The target was reactive intermediate/imine deaminase, a member of the Rid family of proteins. The site addressed by the nanobody under review consisted mainly of a long loop rich in charged and polar residues and the helix that follows it.

Target sequence: MKKAVIRTEKGFLSPSPLSQAVRAGGLIFISGQVPVDSKTRQVVSEEFAVQTRFVLESLKGIMDAAGGSLSQIVKTTVFLTDMSRFEEMNQIYREYFPEEPPARTCIGVKELPRKSQVEMEAIALE

Starting nanobody: QVQLVESGGGLVQVGGSLRLSCVVSGSNFDDSFLGWYRQAPGKRREMVADIVASGMTLYAGSVKGRFTISRDNAKKTSYLQMNNVKPEDTGVYYCRLYYGESYWGQGTQVTVSS

Predicted structure:
């Protein structure tokens, strides 16, 4: 049984020992997307809304590279460093998942890489 | 010293097009993130579009499909192509450069008229 790696410049390309996404067993597993530019390794903005859009666009870019769409995502996990931003995240998130949104966990964490304010991982159907 | 100079603003009819330019000096342009923000009277400044150093673009939902951000690293210039403009696009448009911190231009007025 073999896994297939998915890689695209439309998502976060980490130098760490991880695959951006992996296709296996009828599913696609997407590594946590951070609002960090792959070229410069800098957070893309100090603004929470811009960081959130970047992360969601990264998920979309990876699904596009996999030959699918965001509608195939069945689970997301959202990490926030400030839970008071939950509704602001929801407003932006709703633009990407307007119908039949995936199952979701959202949790507050102490820190994310490079002082990111948001990170998202996902599981999708092939 | 980082300087950002916007141009291309003015009066445009509903449904029309306008192209804004932002020339940047005194920066590490190639590794910087470029953005366009706008502020209508009585409203908060809002993000319109961003383009990061790797080339990925972001758009506010209200402009997606109508506006296009681009960059020319050789000319150290950021562009915002505004198509099919609407009355709600009226405002002062600010160029932003982000490189560890934000730098802003003085703004250029865009007025959409019927």
């Amino acid at each position: 049984m073999k896994k297939a790696v998915i890689r695209t410049e439309k998502g976060f390309l980490s130098p760490s020992p991880l695959s951006q996404a992996v296709r296996a067993g009828g599913l696609i597993f997407i590594s946590g997307q951070v609002p960090v530019d792959s070229k410069t390794r800098q957070v893309v903005s100090e603004e929470f809304a811009v960081q959130t859009r970047f992360v969601l666009e990264s998920l979309k870019g990876i699904m596009d590279a996999a030959g699918g769409s965001l509608s195939q995502i069945v689970k997301t996990t959202v990490f926030l460093t400030d839970m008071s931003r939950f509704e602001e995240m929801n407003q932006i998130y709703r633009e990407y998942f307007p119908e039949e949104p995936p199952a979701r966990t959202c949790i507050g964490v102490k820190e994310l890489p490079r002082k990111s304010q948001v990170e998202m991982e996902a599981i999708a159907l092939e | 010293q980082v300087q950002l100079v916007e141009s291309g603003g003015g009066l445009v009819q509903v449904g029309g097009s306008l192209r804004l330019s932002c020339v940047v000096s005194g920066s590490n342009f190639d590794d910087s993130f470029l953005g366009w923000y706008r502020q209508a009277p009585g409203k908060r400044r809002e993000m319109v579009a961003d383009i990061v150093a790797s080339g990925m673009t972001l758009y506010a939902g209200s402009v997606k499909g109508r506006f296009t951000i681009s960059r020319d690293n050789a000319k150290k210039t950021s562009y915002l192509q505004m198509n099919n403009v609407k009355p709600e696009d009226t405002g002062v448009y600010y160029c932003r450069l982000y490189y560890g911190e934000s730098y802003w231009g003085q703004g250029t007025q865009v007025t959409v008229s019927s």

All structures and outcomes here were computed, not measured, and may be mistaken. Residues are numbered sequentially along each chain, without an antibody numbering scheme.

In the starting model, CDR1 met the target loop from Asp37 to Val44, and CDR3 met it from Gln42 to Glu46. CDR2 reached from that loop to Phe54, Glu57 and Ser58 on the target helix. From the binder's framework, Tyr37 and Met47 rested against target Glu47 and Val50, respectively, and Lys64 formed a salt bridge with target Glu57. Each round made one substitution in the parent, the best design up to that point, and was judged against it.

Round 1 tried Phe33Tyr in CDR1, and the modelled interface deteriorated. The phenylalanine had lain against target Asp37, Gln42 and Val44. Tyrosine stayed against Asp37 and Val44 and made hydrogen bonds to target Thr40 and the backbone of Gln42, in place of the packing on Gln42. A hydroxyl must shed water to enter an interface, and the new bonds may not have repaid that cost. Phe33 was retained.

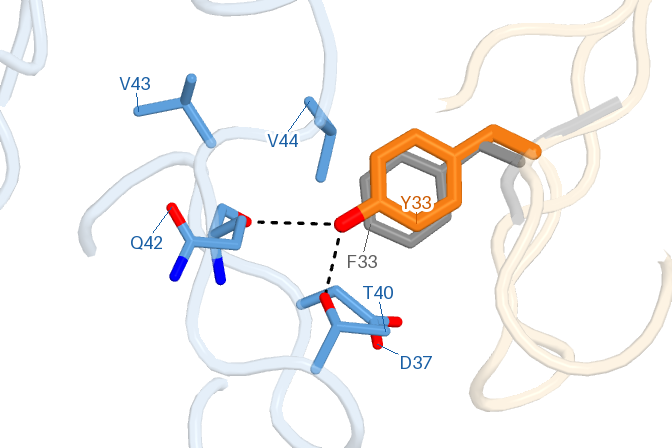
Phe33Tyr beside target Asp37, Thr40, Gln42, Val43 and Val44, with the old side chain in gray, the new one in orange and target residues in blue. The close-ups each come from a single predicted structure, whose polar contacts are dashed; the text follows the consensus of the predictions, so the two can differ.

In round 2, Met56Arg in CDR2 was predicted to be beneficial. Methionine had touched only the target helix, at Phe54, Glu57 and Ser58. Arginine gave up Glu57 but lay against target Lys10 and Phe54, hydrogen bonding to the backbones of both and to Ser58. Nearby, binder Leu58 gained contact with target Val50 and Arg53. Arginine carries hydrogen bond donors at the end of a long aliphatic stem, which probably let it cover Phe54 while reaching the loop near the target's N-terminus. This variant became the parent.

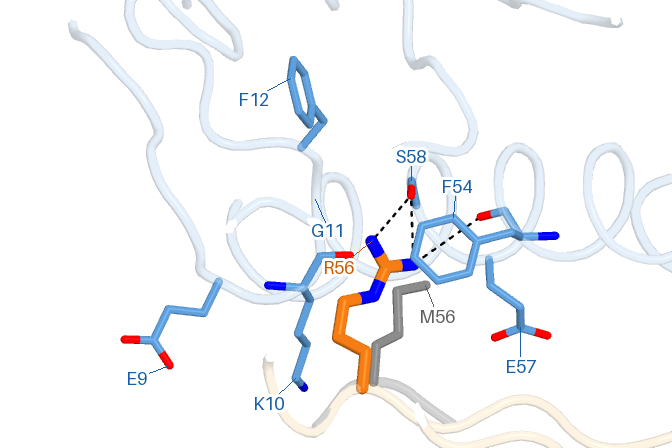
Met56Arg with target Glu9 to Phe12, Phe54, Glu57 and Ser58.

Round 3 introduced Tyr99Asn in CDR3, which was superior by the score. Both the old and the new residue only grazed target Gln42, so the contacts did not explain the gain. An effect on the conformation of CDR3 was possible but not shown. Asn99 was carried forward alongside Arg56.

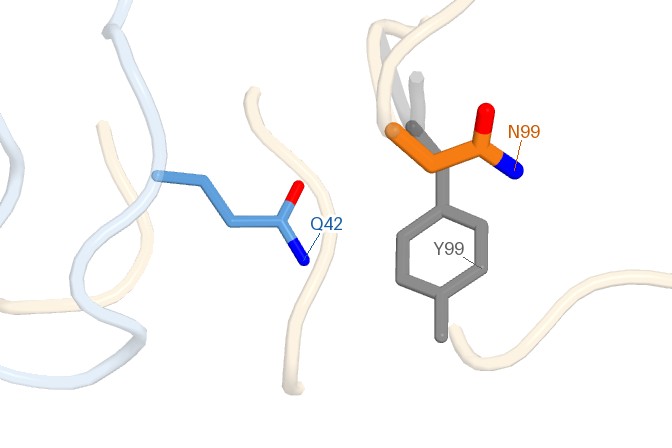
Tyr99Asn near target Gln42.

Arg56Val, in round 4, was expected to reduce affinity. Valine kept contact with target Phe54 alone, losing the packing and hydrogen bonds that arginine had made with target Lys10 and Ser58. Binder Leu58 also lost touch with target Arg53. A short, nonpolar side chain apparently lacked the reach and the donors that this part of the site could use, and Arg56 stayed.

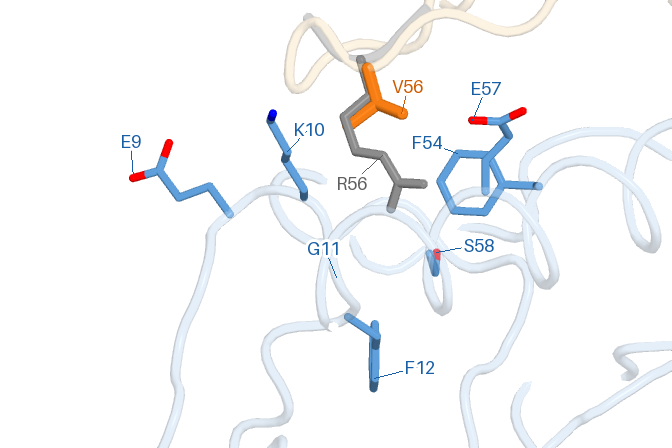
Arg56Val with target Glu9 to Phe12, Phe54, Glu57 and Ser58.

With Tyr98Trp in round 5, the modelled interface deteriorated. This CDR3 tyrosine had stretched along target Val44, Ser45 and Glu46, whereas tryptophan rested on Ser45 only. The larger ring thus engaged less of the loop, suggesting that the indole could not settle where the tyrosine ring had lain. The parent was unchanged.

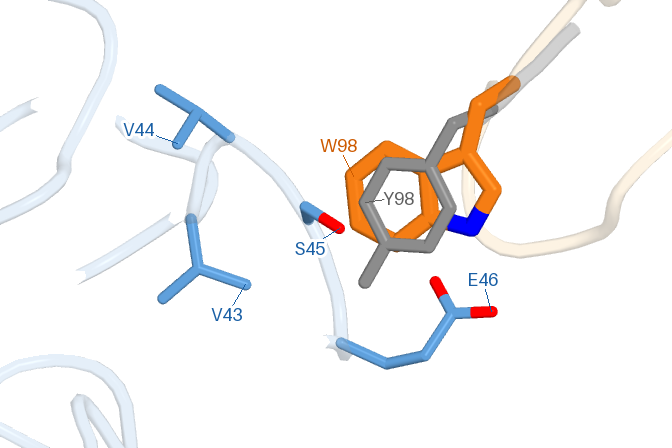
Tyr98Trp beside target Val43, Val44, Ser45 and Glu46.

Round 6 tested Arg96Ser in CDR3, and it was predicted to be strongly deleterious. In the parent, Arg96 formed a hydrogen bond with target Ser45 and a salt bridge with target Glu46. The variant could not be placed reliably on the target, so its contacts were unknown. Serine is short and uncharged, and a likely reading was that this acidic stretch of the target needed a positive partner within reach. Arg96 was kept.

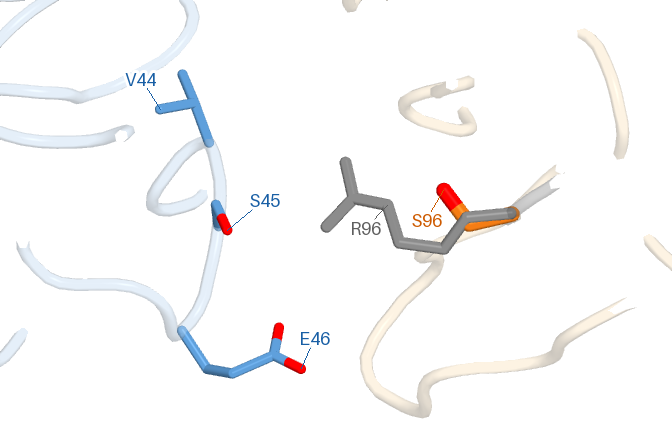
Arg96Ser, with the variant laid onto the parent's pose, near target Val44, Ser45 and Glu46.

Phe33Ile followed in round 7 and was inferior by the score. Where phenylalanine had spanned target Asp37, Gln42 and Val44, isoleucine reached only Val44, and binder Tyr37 lost its contact with target Glu47. Hydrophobicity alone seemed insufficient. Together with the tyrosine result, this pointed to a preference for a flat aromatic ring without a polar tip, and the phenylalanine remained.

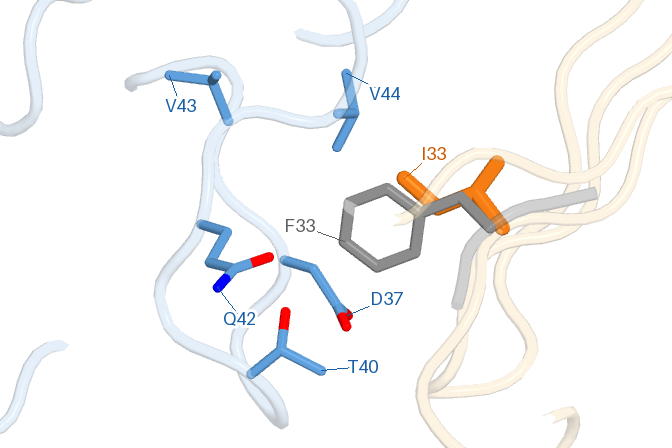
Phe33Ile among target Asp37, Thr40, Gln42, Val43 and Val44.

In round 8, Asp30Thr in CDR1 was predicted to be neutral. Aspartate made only glancing contact with target Lys39 in this parent, and threonine did the same. The negative charge at this position therefore appeared to contribute little, despite the lysine nearby. The substitution was not adopted.

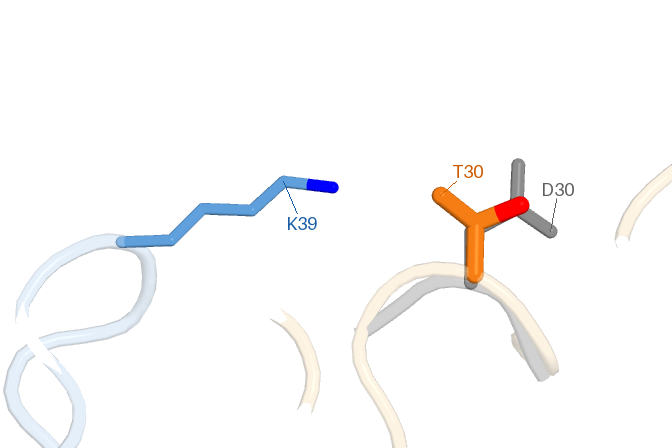
Asp30Thr near target Lys39.

Round 9 made Val52Ile in CDR2, a change expected to reduce affinity. Both side chains sat against target Asp37, Val44 and Phe54, where the loop and helix come together, so the contacts offered no direct explanation. Isoleucine is larger by one methylene group and may have crowded a space that valine already filled. The parent kept Val52.

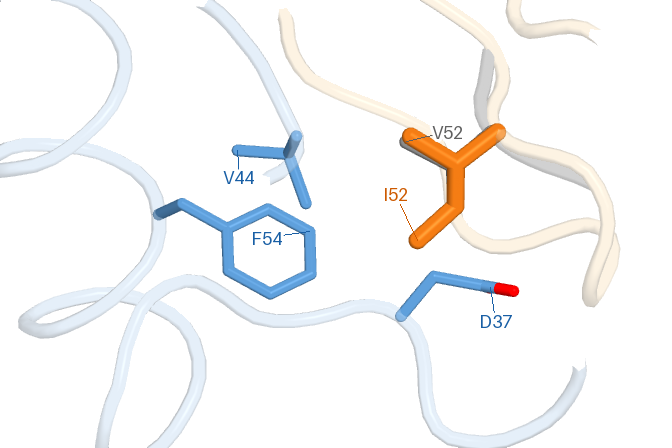
Val52Ile with target Asp37, Val44 and Phe54.

Round 10 placed Leu58Tyr in CDR2, and the modelled interface deteriorated sharply. Leucine had lain across Arg53, Phe54 and Glu57 of the target helix. Tyrosine kept Phe54 and touched target Val50, but no longer met Arg53 or Glu57. Its long, rigid ring was probably too bulky to sit on the helix as leucine had, and the variant was set aside.

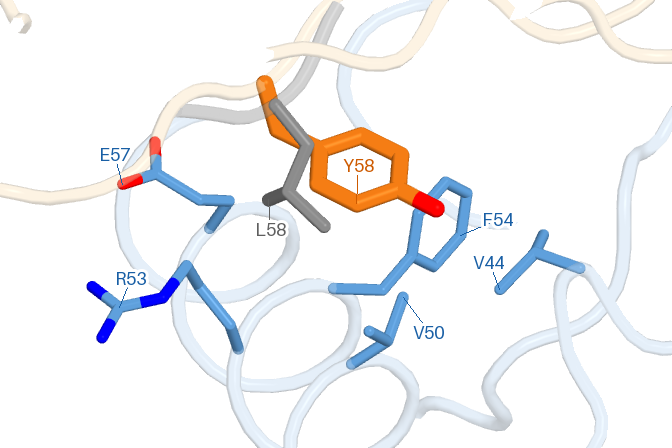
Leu58Tyr with target Val44, Val50, Arg53, Phe54 and Glu57.

Arg56Met in round 11 restored the starting residue and was predicted to be deleterious. Methionine lay against target Phe54 and Glu57, but the links to target Lys10 and Ser58 disappeared. A new hydrogen bond from the backbone of binder Tyr59 to target Arg53 did not make up the difference. Since both methionine and valine touched Phe54 and both fell short, the advantage of arginine probably lay in its reach and polar end. It stayed in the parent.

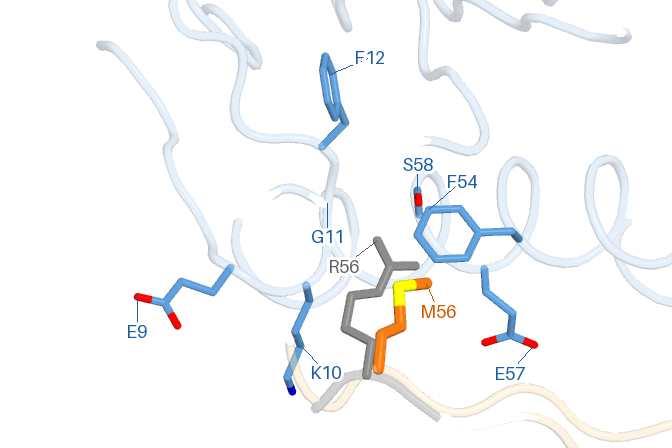
Arg56Met with target Glu9 to Phe12, Phe54, Glu57 and Ser58.

Round 12 tried Leu58Val, which was expected to enhance affinity. Valine kept the same partners as leucine, target Arg53, Phe54 and Glu57. The differences appeared elsewhere in CDR2: binder Asp50 came against target Val50, and the backbone of binder Tyr59 hydrogen bonded to target Arg53. The shorter side chain may have let this strand settle closer to the helix, a reading consistent with the large penalty for tyrosine. Val58 joined Arg56 and Asn99 in the new parent.

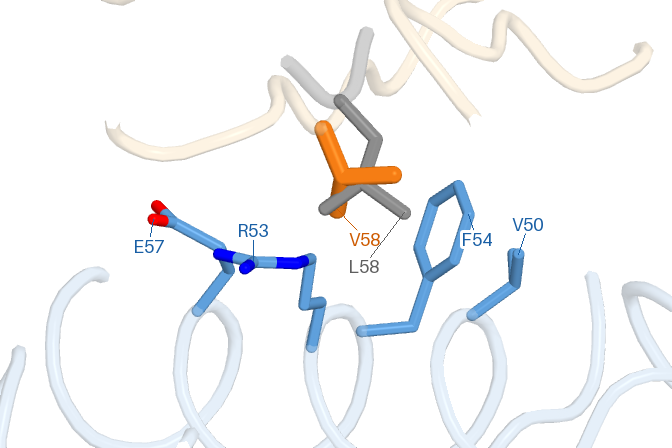
Leu58Val with target Val50, Arg53, Phe54 and Glu57.

Tyr59Glu, in round 13, was about level with the parent by the score. This CDR2 position bonded to target Arg53 through its backbone, and glutamate preserved that bond without forming a salt bridge. A main-chain interaction can survive a large change of side chain, which plausibly accounted for the tolerance. Tyr59 was left in place.

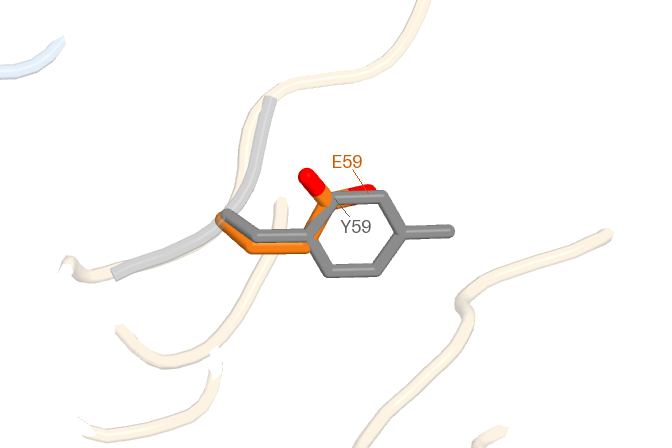
Tyr59Glu, with no target residue close enough to be drawn.

In round 14, Tyr98Ser made the modelled interface deteriorate. Serine held no stable contact with the target, whereas tyrosine had covered Val44, Ser45 and Glu46. The losses extended to CDR2, where binder Asp50 parted from target Val50 and binder Val58 from target Glu57. The ring may therefore have helped to seat the whole nanobody as well as covering the loop, and it was retained.

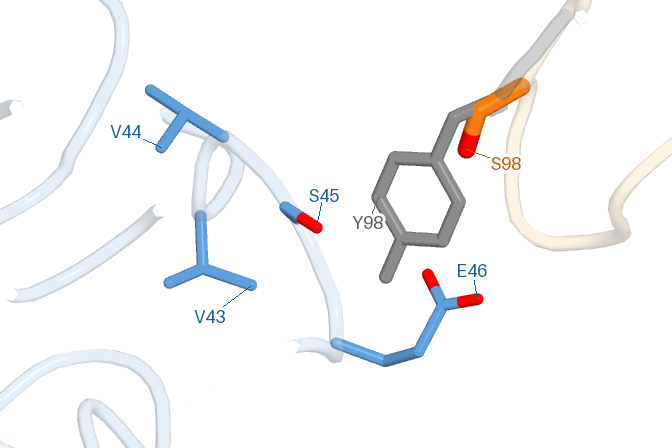
Tyr98Ser beside target Val43, Val44, Ser45 and Glu46.

Round 15 repeated Tyr98Trp, now in the parent carrying Val58, and it was inferior by the score. In place of tyrosine's packing along target Val44 to Glu46, tryptophan merely brushed Val43, Val44 and Glu46. Binder Tyr37 gained a hydrogen bond to target Glu47, but the same CDR2 contacts were lost as with serine. With both a smaller and a larger residue disfavored, shape seemed to matter more than bulk here, and Tyr98 stayed.

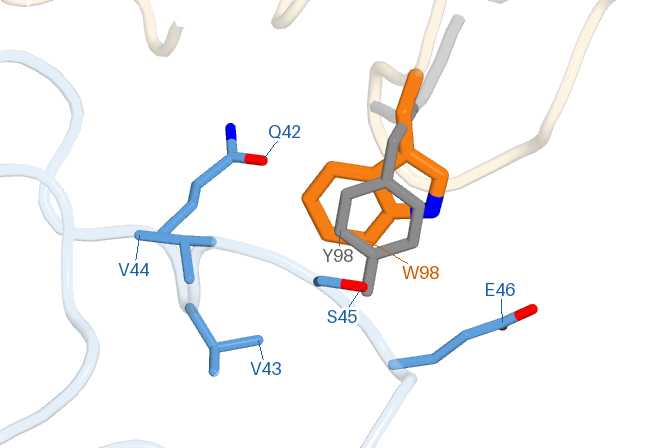
Tyr98Trp beside target Gln42, Val43, Val44, Ser45 and Glu46.

Asp31Glu in CDR1, tested in round 16, was predicted to be neutral. Aspartate had formed a salt bridge with target Lys39 and rested on target Thr40. Glutamate kept only the Thr40 contact, and the backbone of binder Asp30 also lost its hydrogen bond to Lys39. That these losses cost so little suggested that Lys39 was a minor anchor, perhaps because water competes well for a flexible lysine. The parent kept Asp31.

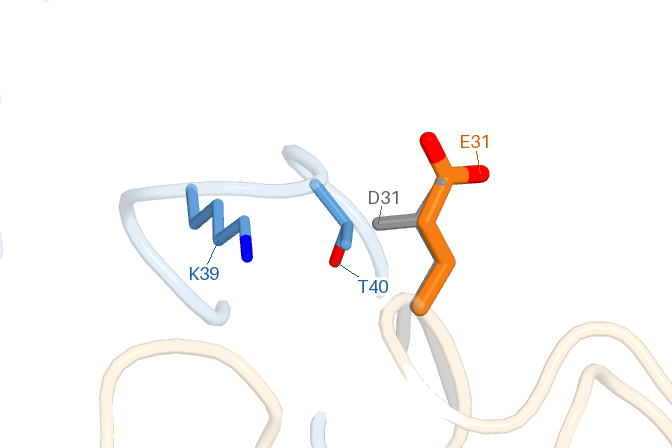
Asp31Glu near target Lys39 and Thr40.

The best design overall was the one from round 12, carrying Met56Arg/Leu58Val/Tyr99Asn. It was far superior to the starting nanobody by the score, and its interface was predicted with confidence.

Final nanobody: QVQLVESGGGLVQVGGSLRLSCVVSGSNFDDSFLGWYRQAPGKRREMVADIVASGRTVYAGSVKGRFTISRDNAKKTSYLQMNNVKPEDTGVYYCRLYNGESYWGQGTQVTVSS

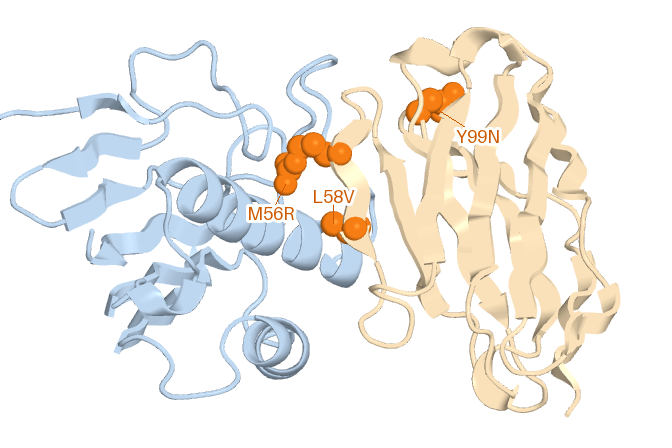
The whole final complex, with the target in pale blue, the binder in pale orange and the side chains changed by Met56Arg/Leu58Val/Tyr99Asn as orange spheres.

Taken together, the predictions favored a binder that held the target's long loop with well-fitted rings and a positive charge. That meant phenylalanine at binder position 33 and tyrosine at 98, both against target Val44, and arginine at 96 opposite target Glu46. Around target Phe54, they favored small branched side chains, with valine at binder positions 52 and 58, and an arginine at 56 able to hydrogen bond to target Ser58 and the backbone of target Lys10. Asparagine was preferred to tyrosine at binder position 99 for no evident structural reason. Binder positions 30, 31 and 59 each tolerated the one substitution tried, while the contacts made by binder Asp50, Ser54, Ser102 and the framework were never tested directly.

The changes most to be avoided, by these predictions, were removing the binder's arginine at 96 and placing a bulky ring at 58. They also disfavored nonpolar replacements at 56, a larger side chain at 52, adding a hydroxyl or losing the ring at 33, and either shrinking or enlarging the tyrosine at 98.